Scientist: The target is UPF0102 protein EBS_0418: MARTQQDGQRSERQAEDWLRSRGLVLVARNHRCRQGEIDLVMRDGDTLVFIEVRLRRHTGFGGAIASVDRRKQQRLIAAARHWLHRHPWDGPCRFDVVGLDGGQEPEWIRNAFDAG

The starting antibody Fv, numbered sequentially along each chain, is: VH: QVQLVESGGGVVRPGRSLRLSCAASGFTISERGMNWVRQAPGKGLEWVAYIKRALNMKYYRDSVKGRFTISRDDSKNTLYLQMNSLRTEDTAVYYCARGYYRLESLTHIEAYLDVWGLGTTVTVSS VL: DIVMTQSPLSLSVTPGEPASISCRSSQSVLHENGNTYLDWYLQKPGHSPQLLIYLVSNRYSGVPDRFSGSGSGTEYTLKISRVEAEDVGVYYCMQLIQTPFTFGQGTKLEIK

This is the structural model for those sequences.
Amino acid sequence: MARTQQDGQRSERQAEDWLRSRGLVLVARNHRCRQGEIDLVMRDGDTLVFIEVRLRRHTGFGGAIASVDRRKQQRLIAAARHWLHRHPWDGPCRFDVVGLDGGQEPEWIRNAFDAG
Amino acid sequence: QVQLVESGGGVVRPGRSLRLSCAASGFTISERGMNWVRQAPGKGLEWVAYIKRALNMKYYRDSVKGRFTISRDDSKNTLYLQMNSLRTEDTAVYYCARGYYRLESLTHIEAYLDVWGLGTTVTVSS
Amino acid sequence: DIVMTQSPLSLSVTPGEPASISCRSSQSVLHENGNTYLDWYLQKPGHSPQLLIYLVSNRYSGVPDRFSGSGSGTEYTLKISRVEAEDVGVYYCMQLIQTPFTFGQGTKLEIK
């Protein structure tokens, strides 16, 4: 739906802006491959961060981390591998989740899961 | 000081296997991308295999795919090259080489091979 | 695969004189991120390779300023403004834009 898509785009921009205020640098938005998508790719110092942005008003229980199940983790990992294949990045990486719940301080889970 | 020391080379007949080791000191091997580069007698340098730090993604030159496996053991701070089904054209000095990266800006990513080992010799002959 | 072609393959230089080594790639080594992944390495006799230049023109730490790199597109050059005895060895260009990573054939530098 157009409103849900617009809400997702606003939420991704909100998360990006908030993460920038916390010192992260944008590298890419909305990286896609057949197996998945990464909402934000950002740099935290010398670490490349693959970020999933969640709207908490659709999650219910357990906060932002609870809404990223194993299937979604695998899709995010696949998209990250696709990005890394196309870029000569050879440094540390991690996966973060940012949860937004309509105007409150974002929930930021660093190292939310590993690729392996 | 940063050092890479290869071992495990030797003389073997075609079809046999060898495992090369590259012991790292002065840095943690899992923190860098690592490469194997070989040099046949009297010839130039030839890249063989690469393991990215990022997600341990592995890459091989076509002539060794399916026969060679790059890996590392973080607890021993050691890079490996398992070489199966060896052929005479695999005869070379094998170097391990440490990758370097740096993200200077949104679009500036430095990459090069900054530290090389001394090499270990593999001879495949009948 | 990206083929790296060096010329000349052998070079004899009088001490104190300049030297120039060409490297041609079979396709662009410019990444979509704007960086050109072209390195130069020196292998001195009896030694392992060592990095001289990365990203076309950046000297690695400790490399004398008589070494310079330049180029764009598919043509790259390593220059030595005044060759010294310690510069003897084999010079390799290398692309790191994509696997398989590839080297040129090498250029042997000798002193006359």

Colleague: Every structure and binding effect we discuss is computed, not measured.

Scientist: Does heavy Tyr50→Phe/Ala54→Leu strengthen or weaken the complex?

Colleague: It is predicted to weaken it. In CDR-H2, heavy Tyr50 hydrogen-bonds to target Asp90, and heavy Ala54 rests against target Leu84. Phenylalanine lacks the bonding hydroxyl and leucine may crowd the helix, but the variant has no reliable pose, and either swap could be responsible.

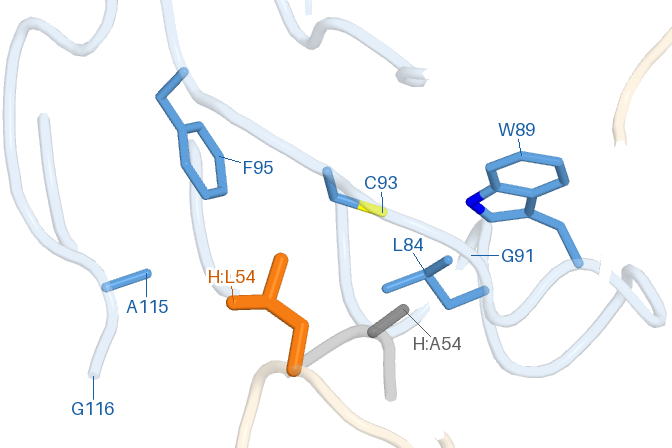
Heavy Ala54→Leu near target Leu84, Cys93 and Phe95, with the old side chain gray, the new one orange and target residues blue. In every panel, a dashed line is a polar contact in that particular model; only those that persist from model to model count as bonds in the text.

Scientist: Would I regret ordering heavy Lys52→Leu/Tyr101→Met?

Colleague: Probably; predicted binding gets far worse. Heavy Lys52 hydrogen-bonds to the backbone of target Leu84, His87 and Trp89, which a leucine side chain cannot do. Heavy Tyr101, in CDR-H3, lies against target Trp89 and Asp90. Losing the amine or the ring could hurt, though the new arrangement is uncertain.

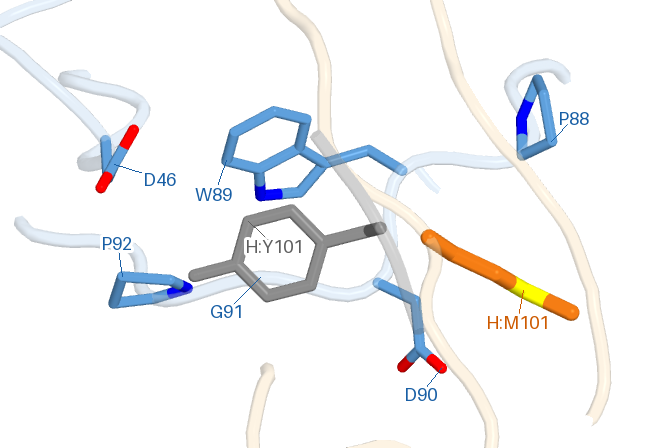
Heavy Tyr101→Met, overlaid on the earlier pose, near target Trp89 and Asp90.

Scientist: Were the binder to carry heavy Leu55→Ile, how would it fare?

Colleague: Likely worse than the working design, which is still the starting one. Heavy Leu55 nestles among target Arg81, Leu84 and Phe95. Isoleucine cannot be placed with confidence, but it is similarly hydrophobic, so branching nearer the backbone may be what suits this patch poorly.

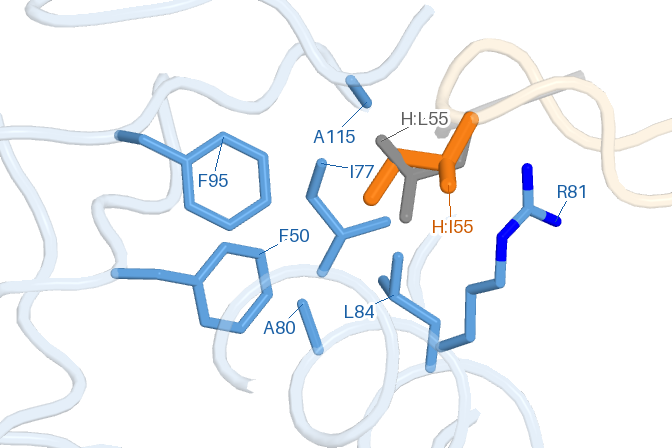
Heavy Leu55→Ile near target Arg81, Leu84 and Phe95.

Scientist: Is binding better after heavy Gly33→Ala/Arg53→Glu, or not?

Colleague: No, it's predicted to be far worse. Heavy Gly33 and Arg53 both hydrogen-bond through their backbones to target Asp90, and the arginine also covers target Gly91 and Pro92. No dependable pose emerges; the added methyl might crowd the aspartate, or the glutamate might repel it.

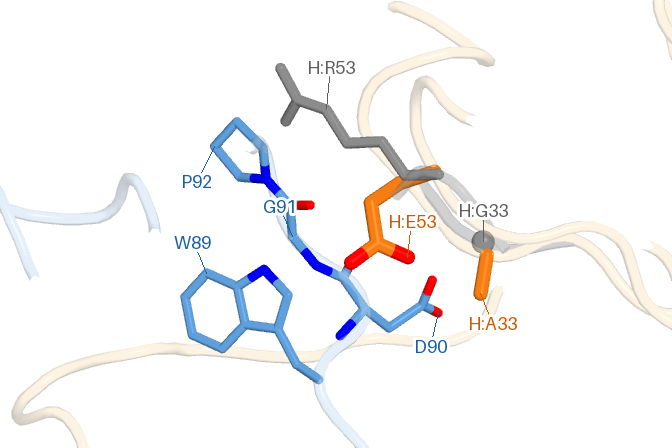
Heavy Gly33→Ala/Arg53→Glu, overlaid on the earlier pose, near target Asp90, Gly91 and Pro92.

Scientist: If heavy Leu55→Thr/Leu103→Asn were the only difference, would binding remain the same?

Colleague: No, it is expected to decrease. Heavy Leu55 meets the patch around target Leu84, while heavy Leu103 touches target Arg43 and Trp89. Smaller polar side chains plausibly give up hydrophobic packing, but their placement is unresolved and their effects cannot be separated.

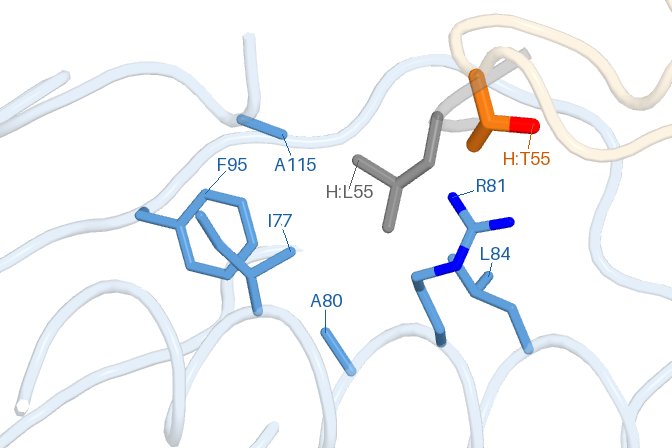
Heavy Leu55→Thr, overlaid on the earlier pose, near target Arg81, Leu84 and Phe95.

Scientist: Does heavy Tyr101→Phe strengthen or weaken the complex?

Colleague: It strengthens it greatly in the prediction. Heavy Phe101 keeps the packing against target Trp89 and Asp90, adds target Pro88, and hydrogen-bonds through its backbone to the aspartate. Heavy Ala54 and Leu55 now reach target Cys93, and heavy Arg102 forms a salt bridge with target Asp46, although heavy Arg53 loses its backbone bond. Shedding the hydroxyl may let the ring settle better against the target loop. This becomes the working design.

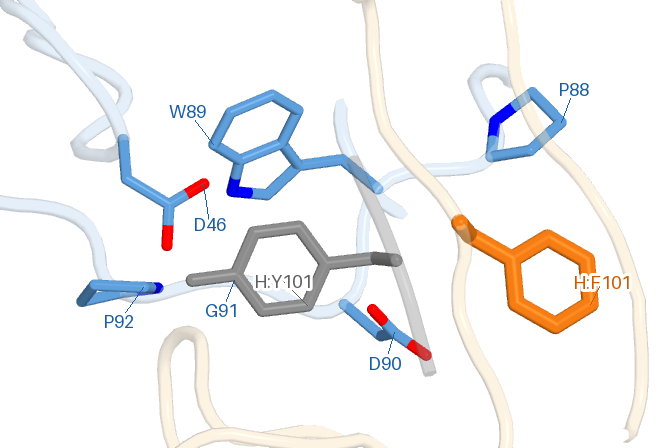
Heavy Tyr101→Phe near target Pro88, Trp89 and Asp90.

Scientist: Is heavy Gly33→Asn something I'd regret ordering?

Colleague: Probably; computed binding falls sharply. Heavy Gly33, in CDR-H1, brings its backbone right up to target Asp90. There may be no room for a side chain, which would also fit the alanine round, though neither variant gives a trustworthy pose.

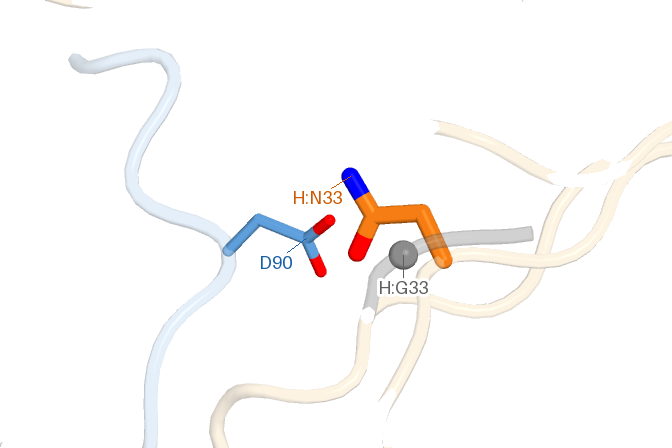
Heavy Gly33→Asn beside target Asp90.

Scientist: How would the binder fare with heavy Leu55→Thr/Leu106→Tyr?

Colleague: Likely far worse than the working design. Heavy Leu55 sits against target Ala80, Arg81, Leu84 and Cys93, whereas heavy Leu106 has no consistent partner. Threonine may underfill that patch, but with the new pose uncertain, the bulky tyrosine could share the blame.

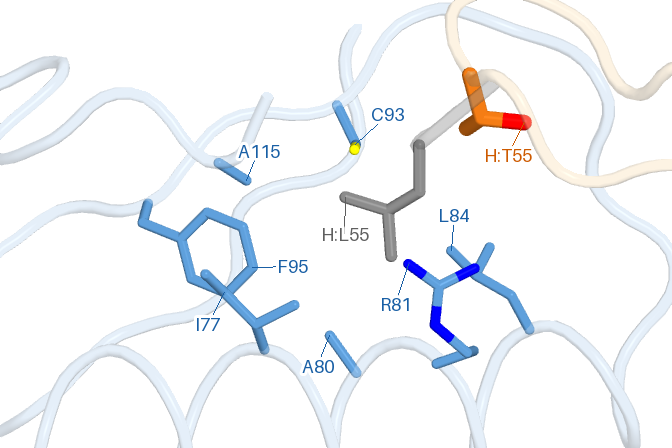
Heavy Leu55→Thr, overlaid on the earlier pose, near target Ala80, Arg81, Leu84 and Cys93.

Scientist: Is binding better after heavy Leu103→Thr/Ala111→Leu, or not?

Colleague: Better, yes, as modelled. Heavy Leu103 touches target Val27 and Trp89, with a backbone bond to target Arg43; threonine stays against the tryptophan and hydrogen-bonds to target Arg43 and Asp46. Heavy Leu111 reaches target Pro88 and Asp90, where alanine makes no lasting contact. Among other shifts, heavy Arg53 regains its backbone bond and heavy Arg102 loses its salt bridge. Either polar pairing or added packing could explain the gain, and both swaps carry forward.

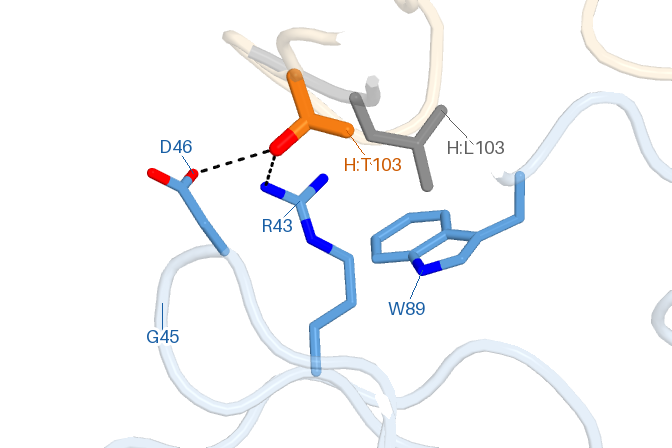
Heavy Leu103→Thr, with the old binder overlaid on the new pose, near target Arg43, Asp46 and Trp89.

Scientist: With heavy Leu106→Val as the only difference, would binding remain the same?

Colleague: Yes, it is predicted to stay about the same. Heavy Leu106 now leans on target Val25, while the shorter valine only grazes target Val25, Leu26 and Arg43. This strand contact seems to contribute little. The working design keeps leucine.

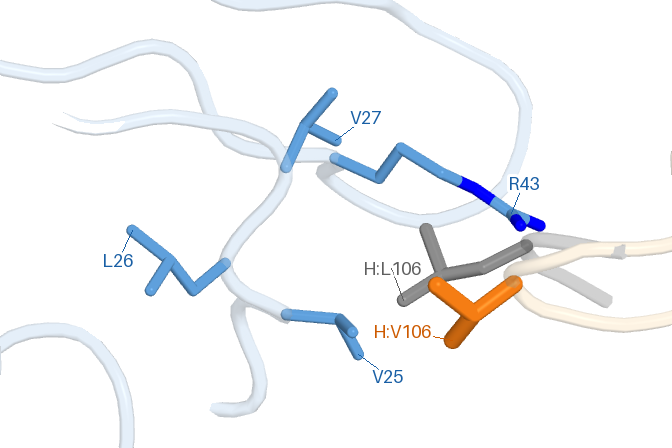
Heavy Leu106→Val near target Val25, Leu26 and Arg43.

Scientist: Does heavy Lys52→Met/Phe101→Tyr strengthen or weaken the complex?

Colleague: It weakens it severely in the prediction. Methionine cannot replace the lysine's bonds to the target backbone, and tyrosine restores the less favored hydroxyl on the ring beside target Trp89, Asp90 and Gly91. Both plausibly hurt, though there is no reliable structure to check.

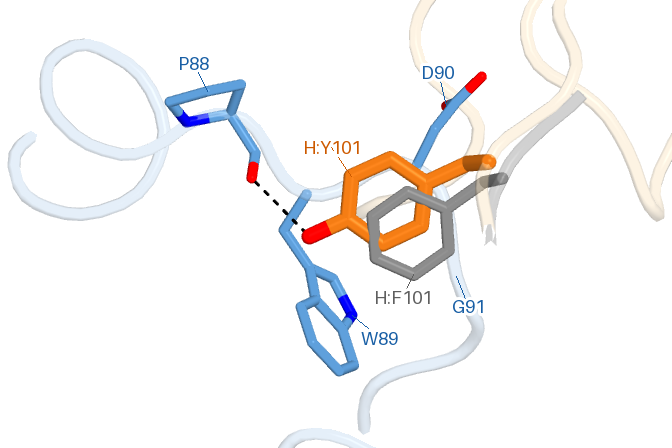
Heavy Phe101→Tyr near target Trp89, Asp90 and Gly91.

Scientist: Would I regret ordering heavy Phe101→Arg?

Colleague: Probably; modelled binding gets far worse. Arginine still touches target Trp89 and gains a salt bridge and hydrogen bond with target Asp46, but gives up the ring's packing against target Asp90 and Gly91. It also puts positive charge near target Arg43. The new bonds apparently cannot repay those costs.

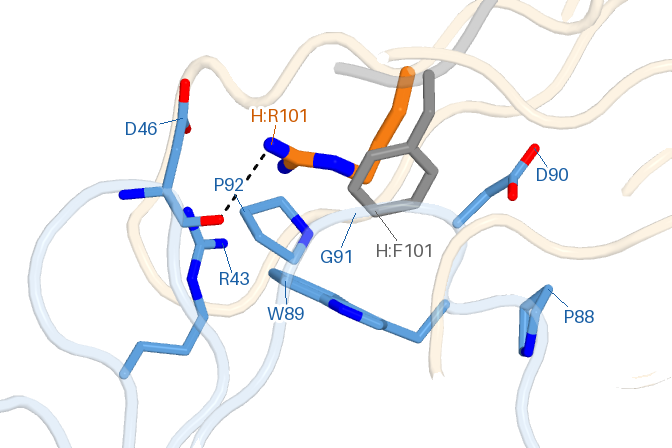
Heavy Phe101→Arg near target Arg43, Asp46 and Trp89.

Scientist: Were the binder to carry heavy Leu106→Ile/light Tyr60→Phe, how would it fare?

Colleague: Likely on par with the working design. Heavy Ile106 trades contact with target Val25 for a faint brush against target Leu26 and Arg43. Light position 60, in CDR-L2, has no regular target partner with either ring. Both sites look peripheral, and neither swap is kept.

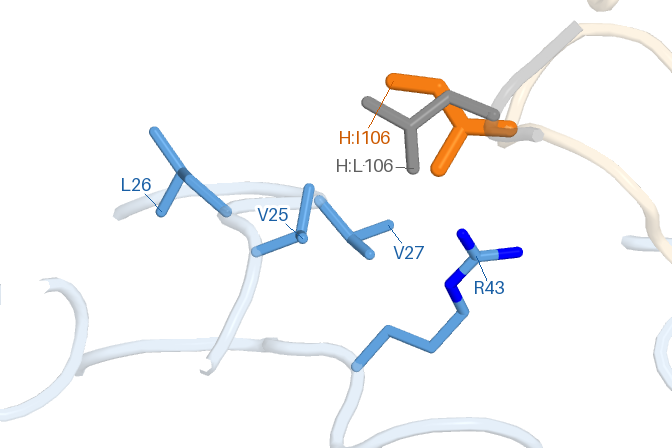
Heavy Leu106→Ile near target Val25, Leu26 and Arg43.

Scientist: Is binding better after heavy Phe101→Asn/light Glu32→Ser?

Colleague: No, it's computed to be much worse. Heavy Asn101 retains contact with target Asp90 but loses target Trp89 and Gly91. Light Ser32 drops the glutamate's hydrogen bond to target His87, and heavy Thr103 lets go of target Arg43. The missing ring is a likely cause, though this round doesn't isolate it.

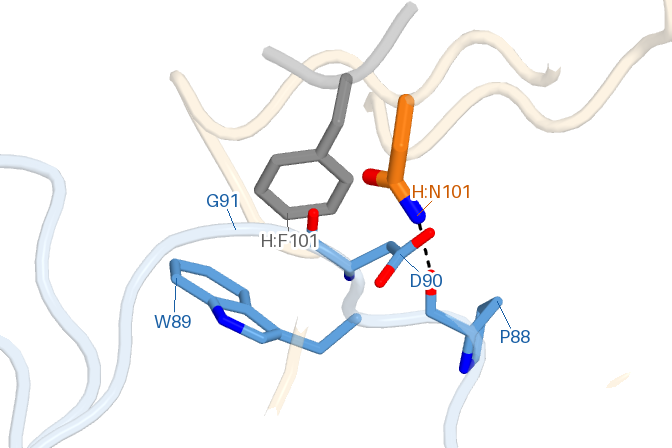
Heavy Phe101→Asn near target Trp89, Asp90 and Gly91.

Scientist: If heavy Phe101→Ile were the only difference, would binding remain the same?

Colleague: No, it is predicted to drop steeply. Isoleucine still meets target Trp89 and Asp90 but misses target Gly91, and heavy Ile109 replaces heavy Leu111 against target Pro88. Hydrophobicity alone seems insufficient; a flat ring probably fits this loop better.

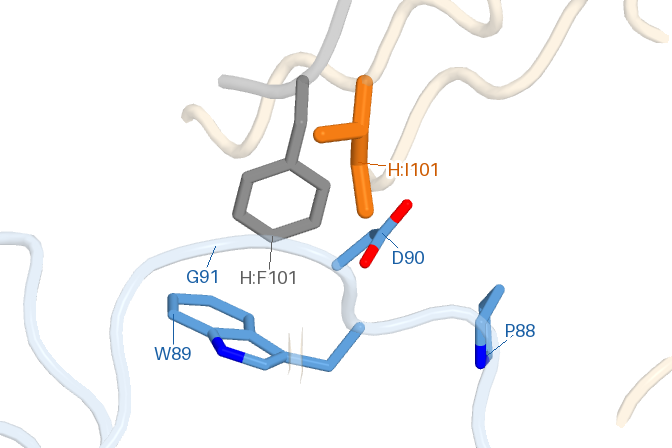
Heavy Phe101→Ile near target Pro88, Trp89, Asp90 and Gly91.

Scientist: Does heavy Arg53→Asp/Asn56→Tyr strengthen or weaken the complex?

Colleague: It is expected to weaken it greatly. Heavy Asp53 keeps the backbone bond to target Asp90 but loses the arginine's packing along target Asp90, Gly91 and Pro92. Heavy position 56 makes no persistent contact either way. Lost packing and charge repulsion would fit the earlier glutamate result too, although both rounds include a second swap.

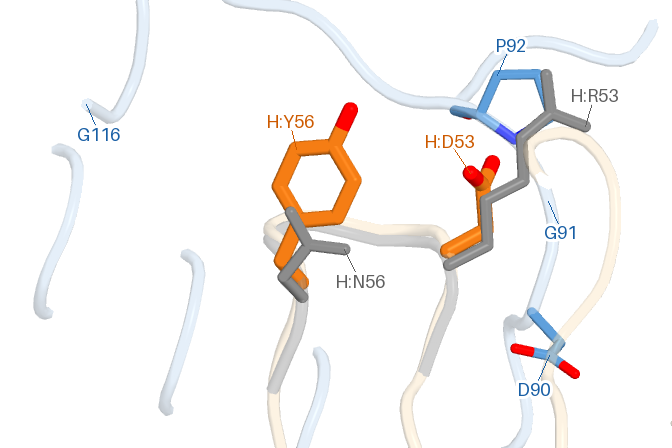
Heavy Arg53→Asp/Asn56→Tyr near target Asp90, Gly91 and Pro92.

Scientist: Is heavy Gly99→Ile/Ile109→Met something I'd regret ordering?

Colleague: No, it improves predicted binding. Heavy Ile99 rests against target Asp90, where glycine has no stable contact. Heavy Ile109 only skims target Pro88, whereas the longer methionine lies against target Trp89. Heavy Leu106 shifts from target Val25 to Val27, and heavy Tyr50 loses packing with target Asp90 but keeps its hydrogen bond. Fuller coverage of the loop by either swap may explain the gain, and both are kept.

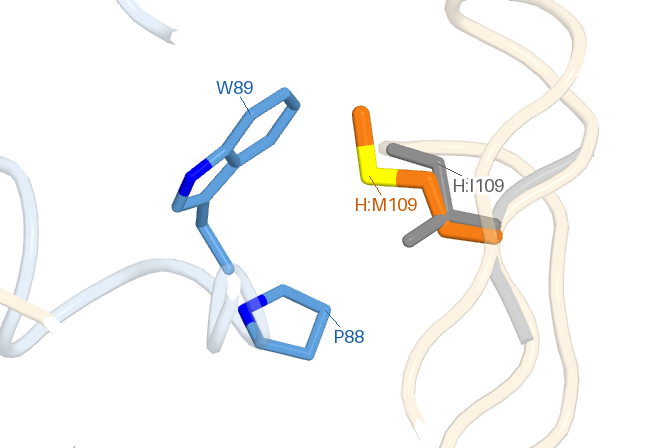
Heavy Ile109→Met near target Pro88 and Trp89.

Scientist: Which design is best overall?

Colleague: The one carrying heavy Gly99→Ile/Tyr101→Phe/Leu103→Thr/Ile109→Met/Ala111→Leu. It is predicted to bind far better than the start, with a confidently modelled interface.

Its sequence is: VH: QVQLVESGGGVVRPGRSLRLSCAASGFTISERGMNWVRQAPGKGLEWVAYIKRALNMKYYRDSVKGRFTISRDDSKNTLYLQMNSLRTEDTAVYYCARIYFRTESLTHMELYLDVWGLGTTVTVSS VL: DIVMTQSPLSLSVTPGEPASISCRSSQSVLHENGNTYLDWYLQKPGHSPQLLIYLVSNRYSGVPDRFSGSGSGTEYTLKISRVEAEDVGVYYCMQLIQTPFTFGQGTKLEIK

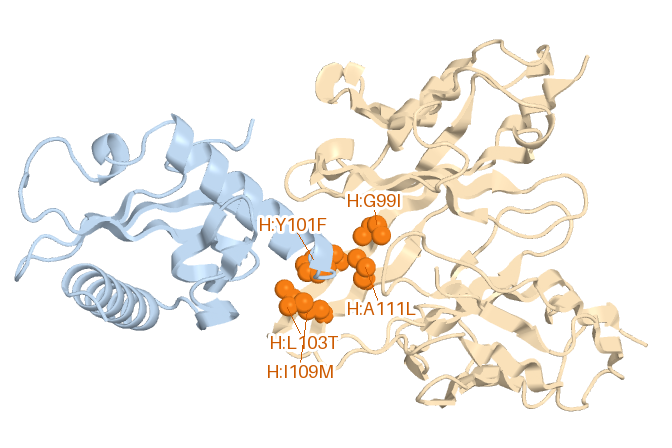
The whole final complex, with the target pale blue, the binder pale orange and side chains that differ from the start as orange spheres.

Scientist: What does this target want from a binder?

Colleague: The predictions favor a close fit around the target loop from Pro88 to Pro92. The clearest preference is phenylalanine at heavy 101, which beats tyrosine, arginine and isoleucine in single swaps. Hydrophobic side chains at heavy 99, 109 and 111 and a small hydrogen-bonding threonine at heavy 103 are favored too, though only as pairs. Heavy 33 favors glycine beside target Asp90, and heavy 55 favors leucine against the target helix.

Paired swaps also suggest keeping heavy Tyr50's hydroxyl, heavy Lys52's amine and heavy Arg53's long side chain, while heavy 106 tolerates valine or isoleucine. The predictions argue against bulk at heavy 33, beta-branching at heavy 55, acids at heavy 53, and trading the ring at heavy 101 for a salt bridge.